# Design review: a minibinder against GreA

The target is transcription elongation factor GreA from the Parcubacteria group.

Target sequence: MNNSNLFTKKYLTTEGRQKAEEELYYLKTEKRPLIAEKIETAKELGDLSENAEYAEAKDEQAFVEARILELTNLIKYAEVVPHQTKVSDIVNVGSTVTIEDETGQRTYIIVGFNEANPSAGKISNESPLGQALLGRRVGEIVSFQIPSGFKKLTIIAIK

Starting binder: QFKFDEKLVELLLKNKDSEGLNAYFKAAAASKKGKEEFMKAAEKFLKENGMDKEYDEFYALYA

Predicted structure:
């Protein structure tokens, strides 16, 4: 038995759930039918074994079907946590966390993988930084592994 | 099958195209193998250019 698969918990913010639902709806109602049309059109062009359009459409279909399954499971099983003002002094999914290291202060929102956009300050709860921050309190010094060794930072604020 | 394009990762990093980089990361990270290839390409480029600190930061956010 593999208990880790049954107990791996995923989290979403309220906004993240809404975006996941919107993407799922788009994939199911527009993208999937469009890809099916592409495949049918490519099949009408002849030799499937060397048909680049057919191969590309099948690859796209595989990605879309996997994404649909992922989003379906995420929406069904993920724990939704609201992004709120300070309800708790512990970092959680949905928290806006300000950290400080030797380069200054930075602010991140901890989100699920599907919402992640590190360049916009949205880090995945599954990333090294996200994992290191979860469950911590203001004032804590956090250390986690990076390629060159360990990175230390201090939690300044949680919102 | 999509072929992972190491050169594209180089260009996105070199040009500091954060939006393009995030979009390509999400496409690659749809699979564990693609995520590993993306991280290897970023590591190679950053380290070859003496940007080891930048790779550490990249790792903390994307790995």
């Amino acid at each position: 038995m593999n208990n880790s698969n049954l107990f791996t918990k995923k989290y979403l913010t309220t906004e993240g759930r809404q975006k996941a639902e919107e993407e799922l709806y788009y994939l199911k109602t527009e993208k999937r039918p469009l890809i099916a049309e592409k495949i049918e059109t490519a099949k009408e062009l002849g030799d499937l074994s060397e048909n680049a359009e057919y191969a590309e459409a099948k690859d796209e279909q595989a990605f879309v079907e996997a994404r649909i399954l992922e989003l379906t499971n995420l929406i069904k099983y993920a724990e939704v946590v609201p992004h709120q003002t300070k309800v708790s002094d512990i970092v959680n999914v949905g928290s806006t966390v300000t950290i400080e290291d030797e380069t200054g202060q930075r602010t991140y929102i901890i989100v699920g993988f599907n919402e992640a956009n590190p360049s916009a300050g949205k880090i995945s709860n599954e990333s090294p930084l996200g994992q290191a921050l979860l469950g911590r309190r203001v004032g804590e010094i956090v250390s986690f592994q990076i390629p060159s060794g360990f990175k230390k930072l201090t939690i300044i604020a949680i919102k | 099958q999509f072929k992972f394009d190491e050169k594209l990762v180089e260009l996105l990093l070199k040009n500091k195209d954060s939006e393009g980089l995030n979009a390509y990361f999400k496409a690659a990270a749809a699979s564990k193998k693609g995520k590993e290839e993306f991280m290897k390409a970023a590591e190679k480029f950053l380290k070859e250019n003496g940007m080891d600190k930048e790779y550490d930061e990249f790792y903390a956010l994307y790995a």

All structures and effects described here are computed predictions, and none has been confirmed by experiment.

## Round 1: Tyr55Glu

Tyr55, in the binder's fourth helix, rests against target Pro147. Replacing it with glutamate is predicted to weaken binding. Glu55 still reaches the proline, and the binder's second helix gains contacts with target Phe113 and Asn114, but an aromatic ring probably covers proline better than a carboxylate does.

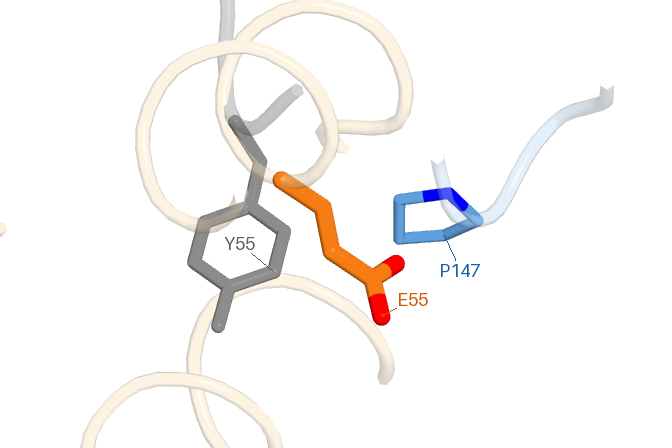
Tyr55Glu beside target Pro147, with the old side chain gray, the new one orange and target residues blue. The close-ups each come from a single predicted structure, whose polar contacts are dashed; some don't hold up in repeat predictions, and the text doesn't count them.

## Round 2: Phe2Tyr + Leu61Arg

Binder Phe2 lies in a loop with no lasting target contact, while Leu61, in the fourth helix, meets target Tyr108. Predicted binding is much weaker, with no reliable pose. A charge at a hydrophobic contact is the likelier cause, though neither mutation is tested alone.

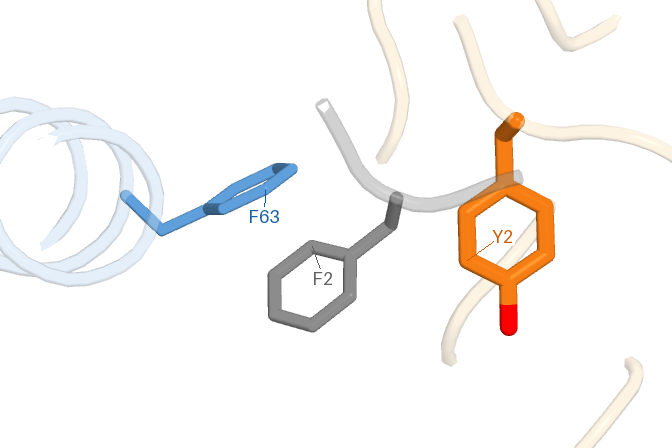
Phe2Tyr overlaid on the earlier pose, with target Phe63.

## Round 3: Asn22Phe + Tyr55Asn + Leu61Val

Asn22, in the binder's second helix, touches target Asn117, while Tyr55 and Leu61 cover target Pro147 and Tyr108. The variant is a far poorer predicted binder and cannot be placed confidently. Three contacts change together, so the cause is unresolved.

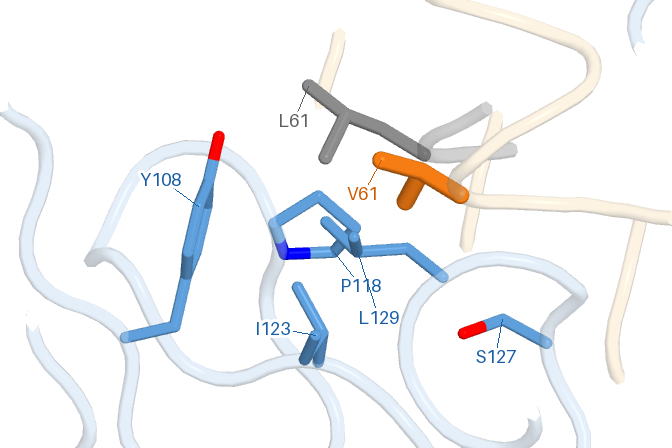
Leu61Val among target Tyr108, Pro118, Ile123 and Leu129.

## Round 4: Glu57Tyr + Leu61Ile

Glu57, in the binder's fourth helix, forms a salt bridge with target Arg106, and Leu61 meets target Tyr108. The calculation strongly disfavors the pair, leaving the pose uncertain. Isoleucine stays hydrophobic whereas tyrosine removes a charge, which suggests that the lost bridge matters more.

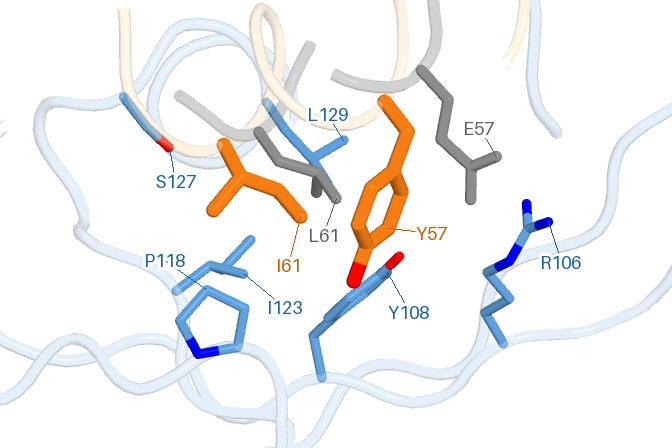
Glu57Tyr + Leu61Ile near target Arg106, Tyr108 and Ile123.

## Round 5: Ala29Lys

Ala29, in the binder's second helix, only grazes target Phe113. With lysine here, predicted binding is weaker and no dependable pose emerges. A long, charged side chain may fit poorly so close to the ring.

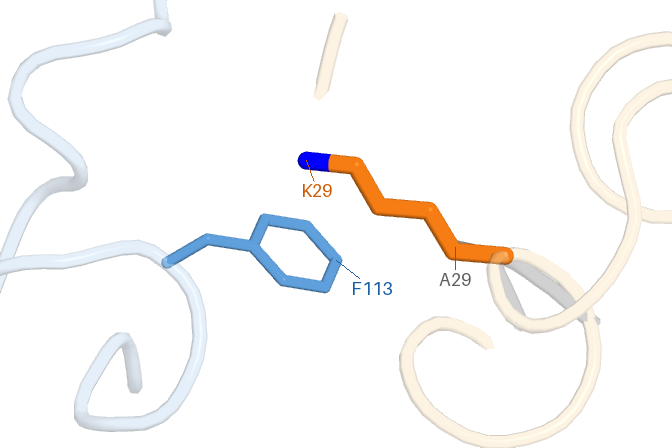
Ala29Lys overlaid on the earlier pose, beside target Phe113.

## Round 6: Ser18Pro + Glu57Arg

Ser18, in the binder's second helix, brushes target Ser119, and Glu57 pairs with target Arg106. These mutations are predicted to weaken binding greatly, and the placement becomes unreliable. Proline could disturb the helix, and arginine could repel Arg106.

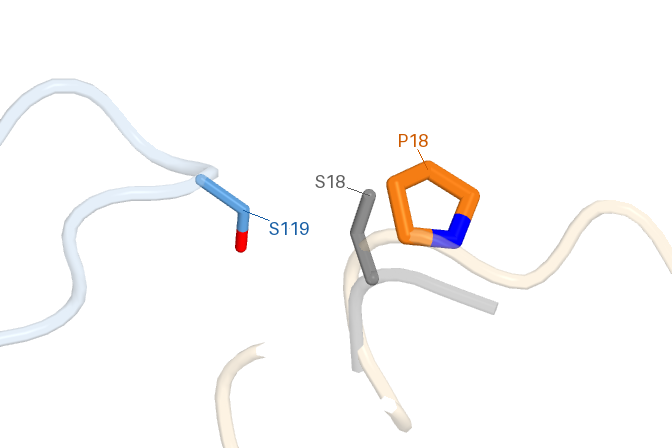
Ser18Pro overlaid on the earlier pose, near target Ser119.

## Round 7: Glu57Tyr

This time only the binder's partner for target Arg106 changes. Predicted binding is much weaker, with no trustworthy pose. This mutation alone could account for round 4, probably because tyrosine cannot supply the negative charge.

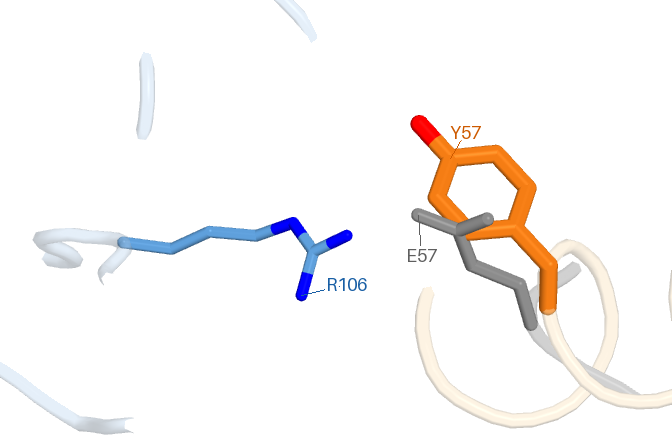
Glu57Tyr beside target Arg106.

## Round 8: Asp56Leu

Asp56, in the binder's fourth helix, lies against target Ile146 and Ser148 and hydrogen-bonds to the serine's backbone and side chain. Leucine is strongly disfavored by the calculation, and the pose is unsettled. Although similar in size, its side chain cannot form hydrogen bonds, a likely explanation.

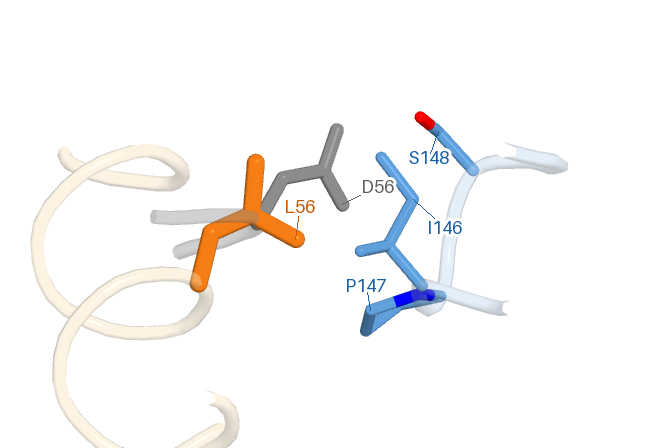
Asp56Leu overlaid on the earlier pose, with target Ile146, Pro147 and Ser148.

## Round 9: Ala60Phe

Ala60, in the binder's fourth helix, touches target Phe144 and shares a backbone hydrogen bond with target Leu129. The phenylalanine variant is a poorer predicted binder, without a reliable placement. The surroundings are largely hydrophobic, but a rigid ring may not fit them.

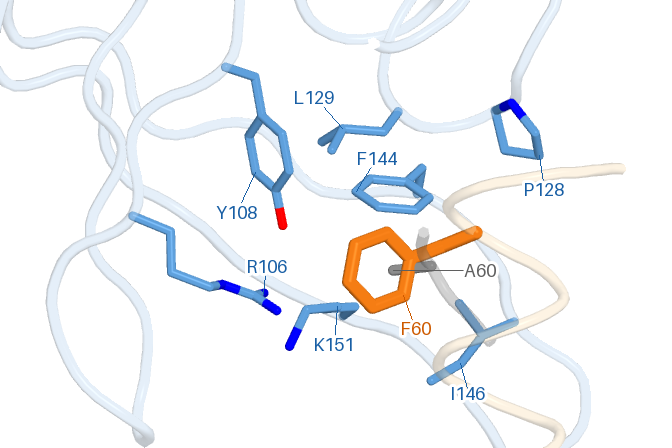
Ala60Phe among target Leu129, Phe144, Ile146 and Lys151.

## Round 10: Ala30Lys + Tyr59Val + Ala63Val

Ala30, in the binder's second helix, has no persistent target contact. Tyr59, in the fourth, spans target Pro128, Ile146 and Pro147, and terminal Ala63 also meets Pro128. Predicted binding is far weaker and the pose doubtful. Losing the tyrosine's broad surface is a plausible cause, but is not isolated.

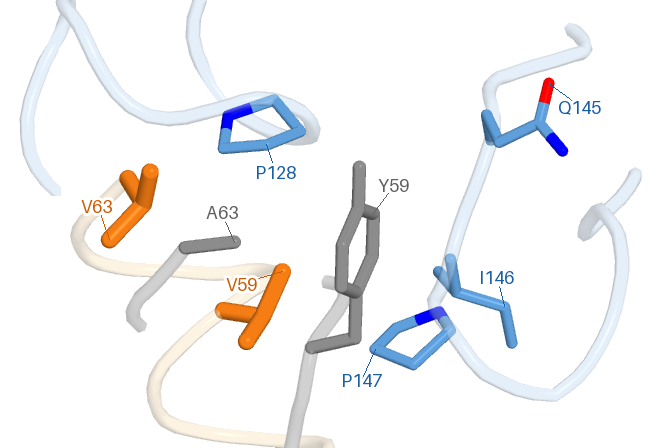
Tyr59Val + Ala63Val near target Pro128, Ile146 and Pro147.

## Round 11: Ala60Met

Binder Ala60, next to target Phe144 and backbone-bonded to target Leu129, now becomes methionine. This is predicted to strengthen binding, and the variant becomes the best design so far.

Met60 keeps the backbone bond and nestles against target Leu129, Phe144 and Lys151. Its flexible chain probably fills space that alanine leaves empty and phenylalanine cannot fit. The pose also shifts: binder Asn22 and Lys26 hydrogen-bond to the backbones of target Ala116 and Asn114, respectively, and binder Ala29 settles against target Phe113.

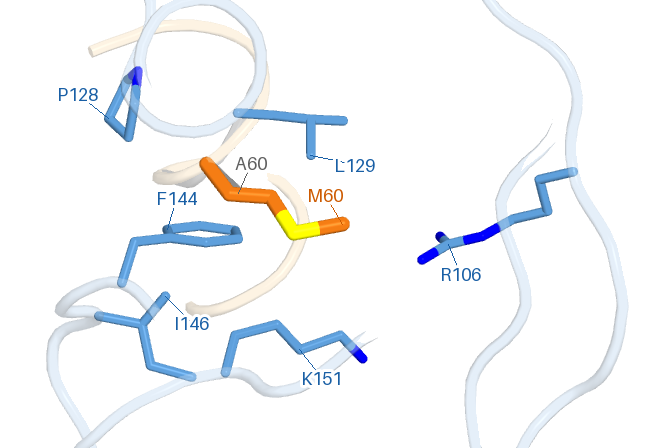
Ala60Met among target Leu129, Phe144, Ile146 and Lys151.

## Round 12: Glu57Arg

With Met60 in place, binder Glu57 still pairs with target Arg106. Reversing its charge gives a much poorer predicted binder with no dependable pose. An attraction has presumably become a repulsion.

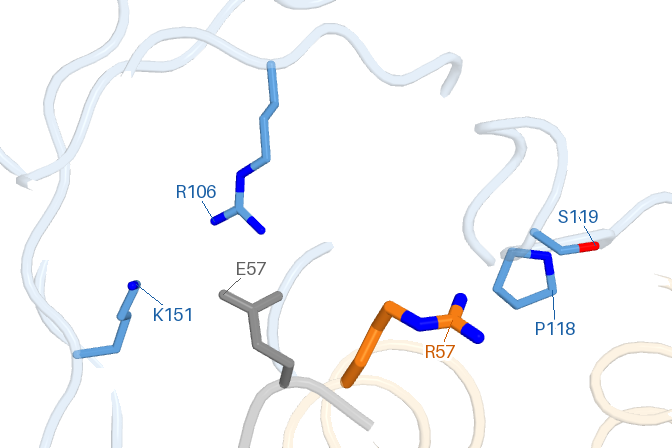
Glu57Arg overlaid on the earlier pose, near target Arg106 and Lys151.

## Round 13: Gln1Asp + Asn22Asp + Glu57Arg

Binder Gln1 makes no lasting target contact, Asn22 engages target Ala116 and Asn117, and Glu57 bridges to target Arg106. The calculation strongly disfavors the combination and cannot settle its pose. Glu57Arg does as much alone, so little is learned about either aspartate.

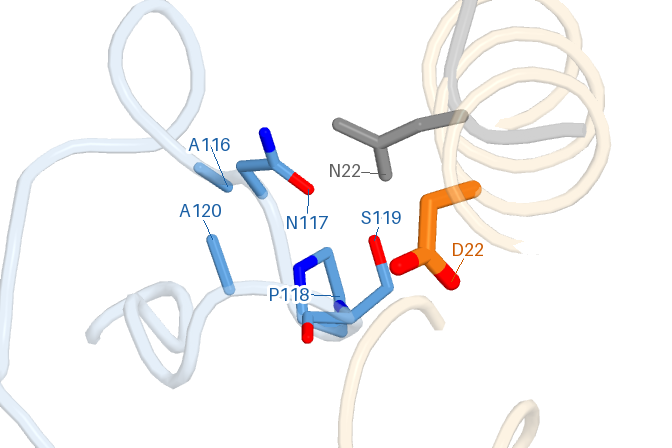
Asn22Asp overlaid on the earlier pose, beside target Ala116 to Ala120.

## Round 14: Asp56Asn

Binder Asp56, which hydrogen-bonds twice to target Ser148, becomes its neutral amide counterpart. Predicted binding is weaker. Asn56 keeps both bonds and the contact with target Ile146, but no longer packs against Ser148. A charged carboxylate may accept these bonds more strongly, which would also fit the larger loss with leucine.

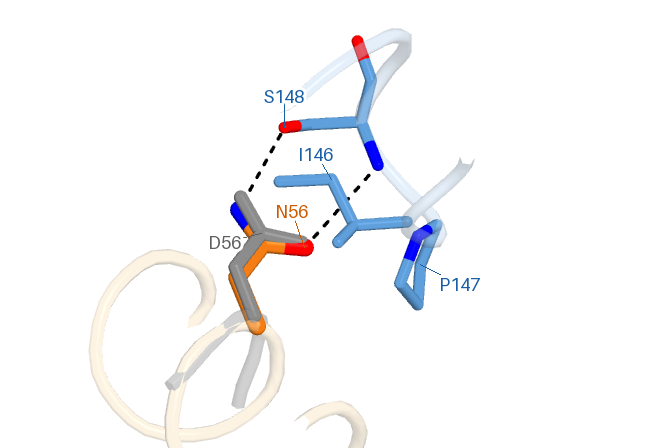
Asp56Asn beside target Ile146, Pro147 and Ser148.

## Round 15: Gly20Ala + Asn22Asp + Ala30Arg

All three positions lie in the binder's second helix. Gly20 and Ala30 have no persistent target contacts, while Asn22 touches target Asn117 and bonds to the backbone of target Ala116. The variant is a better predicted binder and replaces the best design so far.

Asp22 gives up the Ala116 bond, hydrogen-bonds to the backbone and side chain of target Ser119, and lies against target Asn117 and Pro118. Binder Lys26 switches its bond from target Asn114 to Asn117. Ala20 makes no steady contact but may stabilize the helix, and Arg30 only brushes target Glu70. The serine bonds are an appealing explanation, though the three contributions cannot be separated.

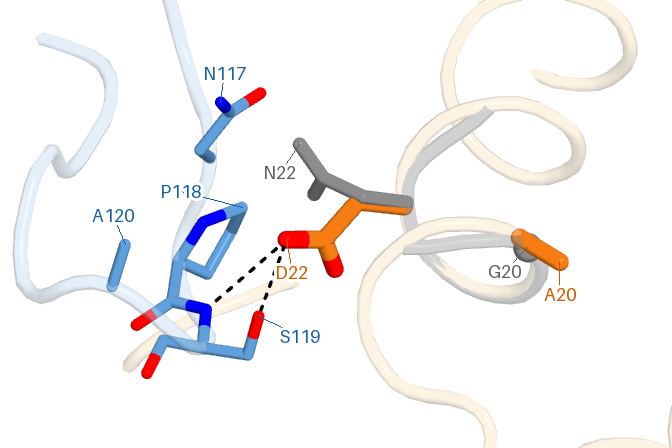
Asn22Asp + Gly20Ala near target Asn117 to Ala120, with the old binder overlaid on the new pose.

## Round 16: Leu61Val + Ala63Gly

Binder Leu61 rests on target Tyr108, and terminal Ala63 on target Pro128. The calculation favors this pair, and both mutations carry forward.

Val61 meets target Pro118 and Ile123 as well as Tyr108, while Gly63 only skims target Glu126, Ser127 and Pro128. Smaller side chains may let the helix end sit more snugly, but neither mutation can be credited alone. Valine's presence here suggests that it was not the main problem in round 3.

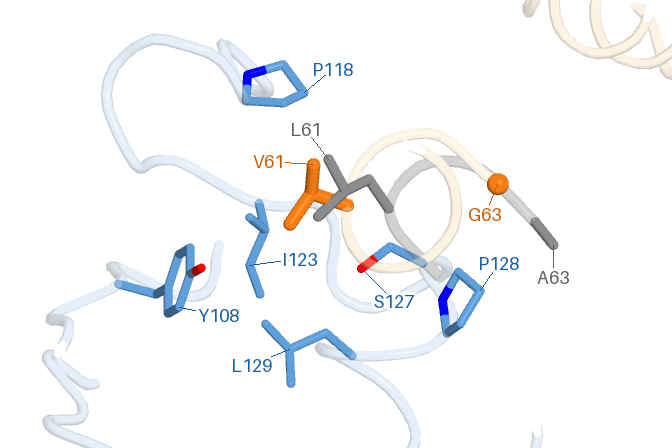
Leu61Val + Ala63Gly among target Tyr108, Pro118, Ile123 and Pro128.

## Round 17: Asp56Glu + Met60Ala + Val61Ala

Binder Asp56 holds target Ser148, Met60 contacts target Leu129, Phe144, Ile146 and Lys151, and Val61 covers target Tyr108, Pro118 and Ile123. The mutations are predicted to weaken binding sharply, leaving no reliable pose. The alanines remove hydrophobic surface, and the longer glutamate may misalign the serine bonds; their shares are unknown.

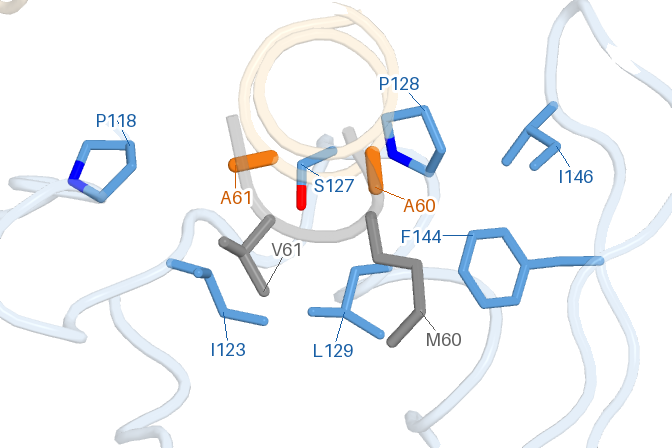
Met60Ala + Val61Ala near target Pro118, Ile123, Leu129 and Phe144.

## Round 18: Glu57Arg

Binder Glu57 now forms salt bridges with both target Arg106 and Lys151, although it also sits near the like charge of target Asp101. With arginine, predicted binding is again far weaker and the pose uncertain. The two positive neighbors appear to outweigh the negative one.

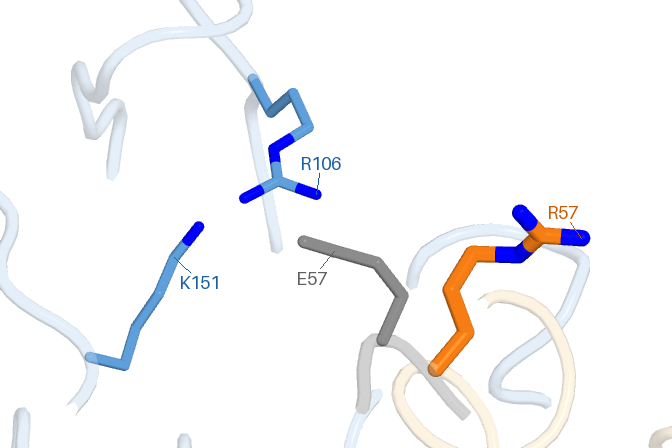
Glu57Arg overlaid on the earlier pose, beside target Arg106 and Lys151.

## What this target wants

The best design overall comes from round 16 and carries Gly20Ala + Asn22Asp + Ala30Arg + Ala60Met + Leu61Val + Ala63Gly. It is a far better predicted binder than the starting design, with a confidently modelled interface.

Final binder: QFKFDEKLVELLLKNKDSEALDAYFKAAARSKKGKEEFMKAAEKFLKENGMDKEYDEFYMVYG

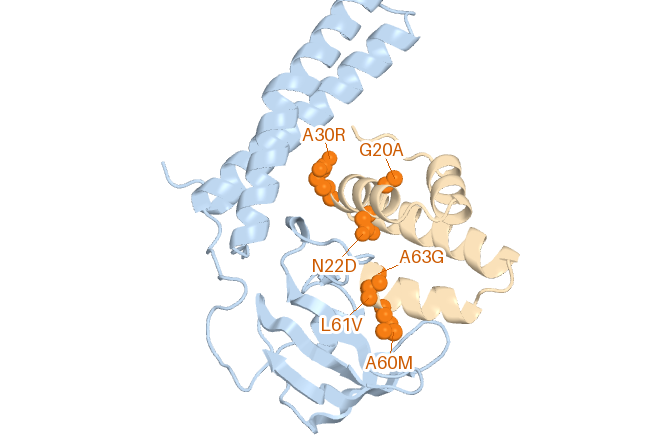
The final complex, with the target pale blue, the binder pale orange and side chains that differ from the start as orange spheres.

The predictions favor an interface carried mainly by the binder's fourth helix, with aspartate at 56 to bond target Ser148 and glutamate at 57 to pair with target Arg106 and Lys151. They favor flexible, hydrophobic methionine at 60, against target Leu129 and Phe144, and tyrosine at 55, over target Pro147. Compact valine at 61 and broad tyrosine at 59 also suit their hydrophobic patches, though that evidence comes from combined mutations. Binder Tyr62 touches target Pro118 but is never varied.

The second helix adds support. In the favored design, binder Asp22 and Lys26 hydrogen-bond to target Ser119 and Asn117, respectively, while binder Phe25 and Ala29 rest against target Phe113.

The calculations argue most strongly against arginine or tyrosine at binder position 57 and leucine at 56. They also disfavor asparagine at 56, glutamate at 55, phenylalanine at 60 and lysine at 29.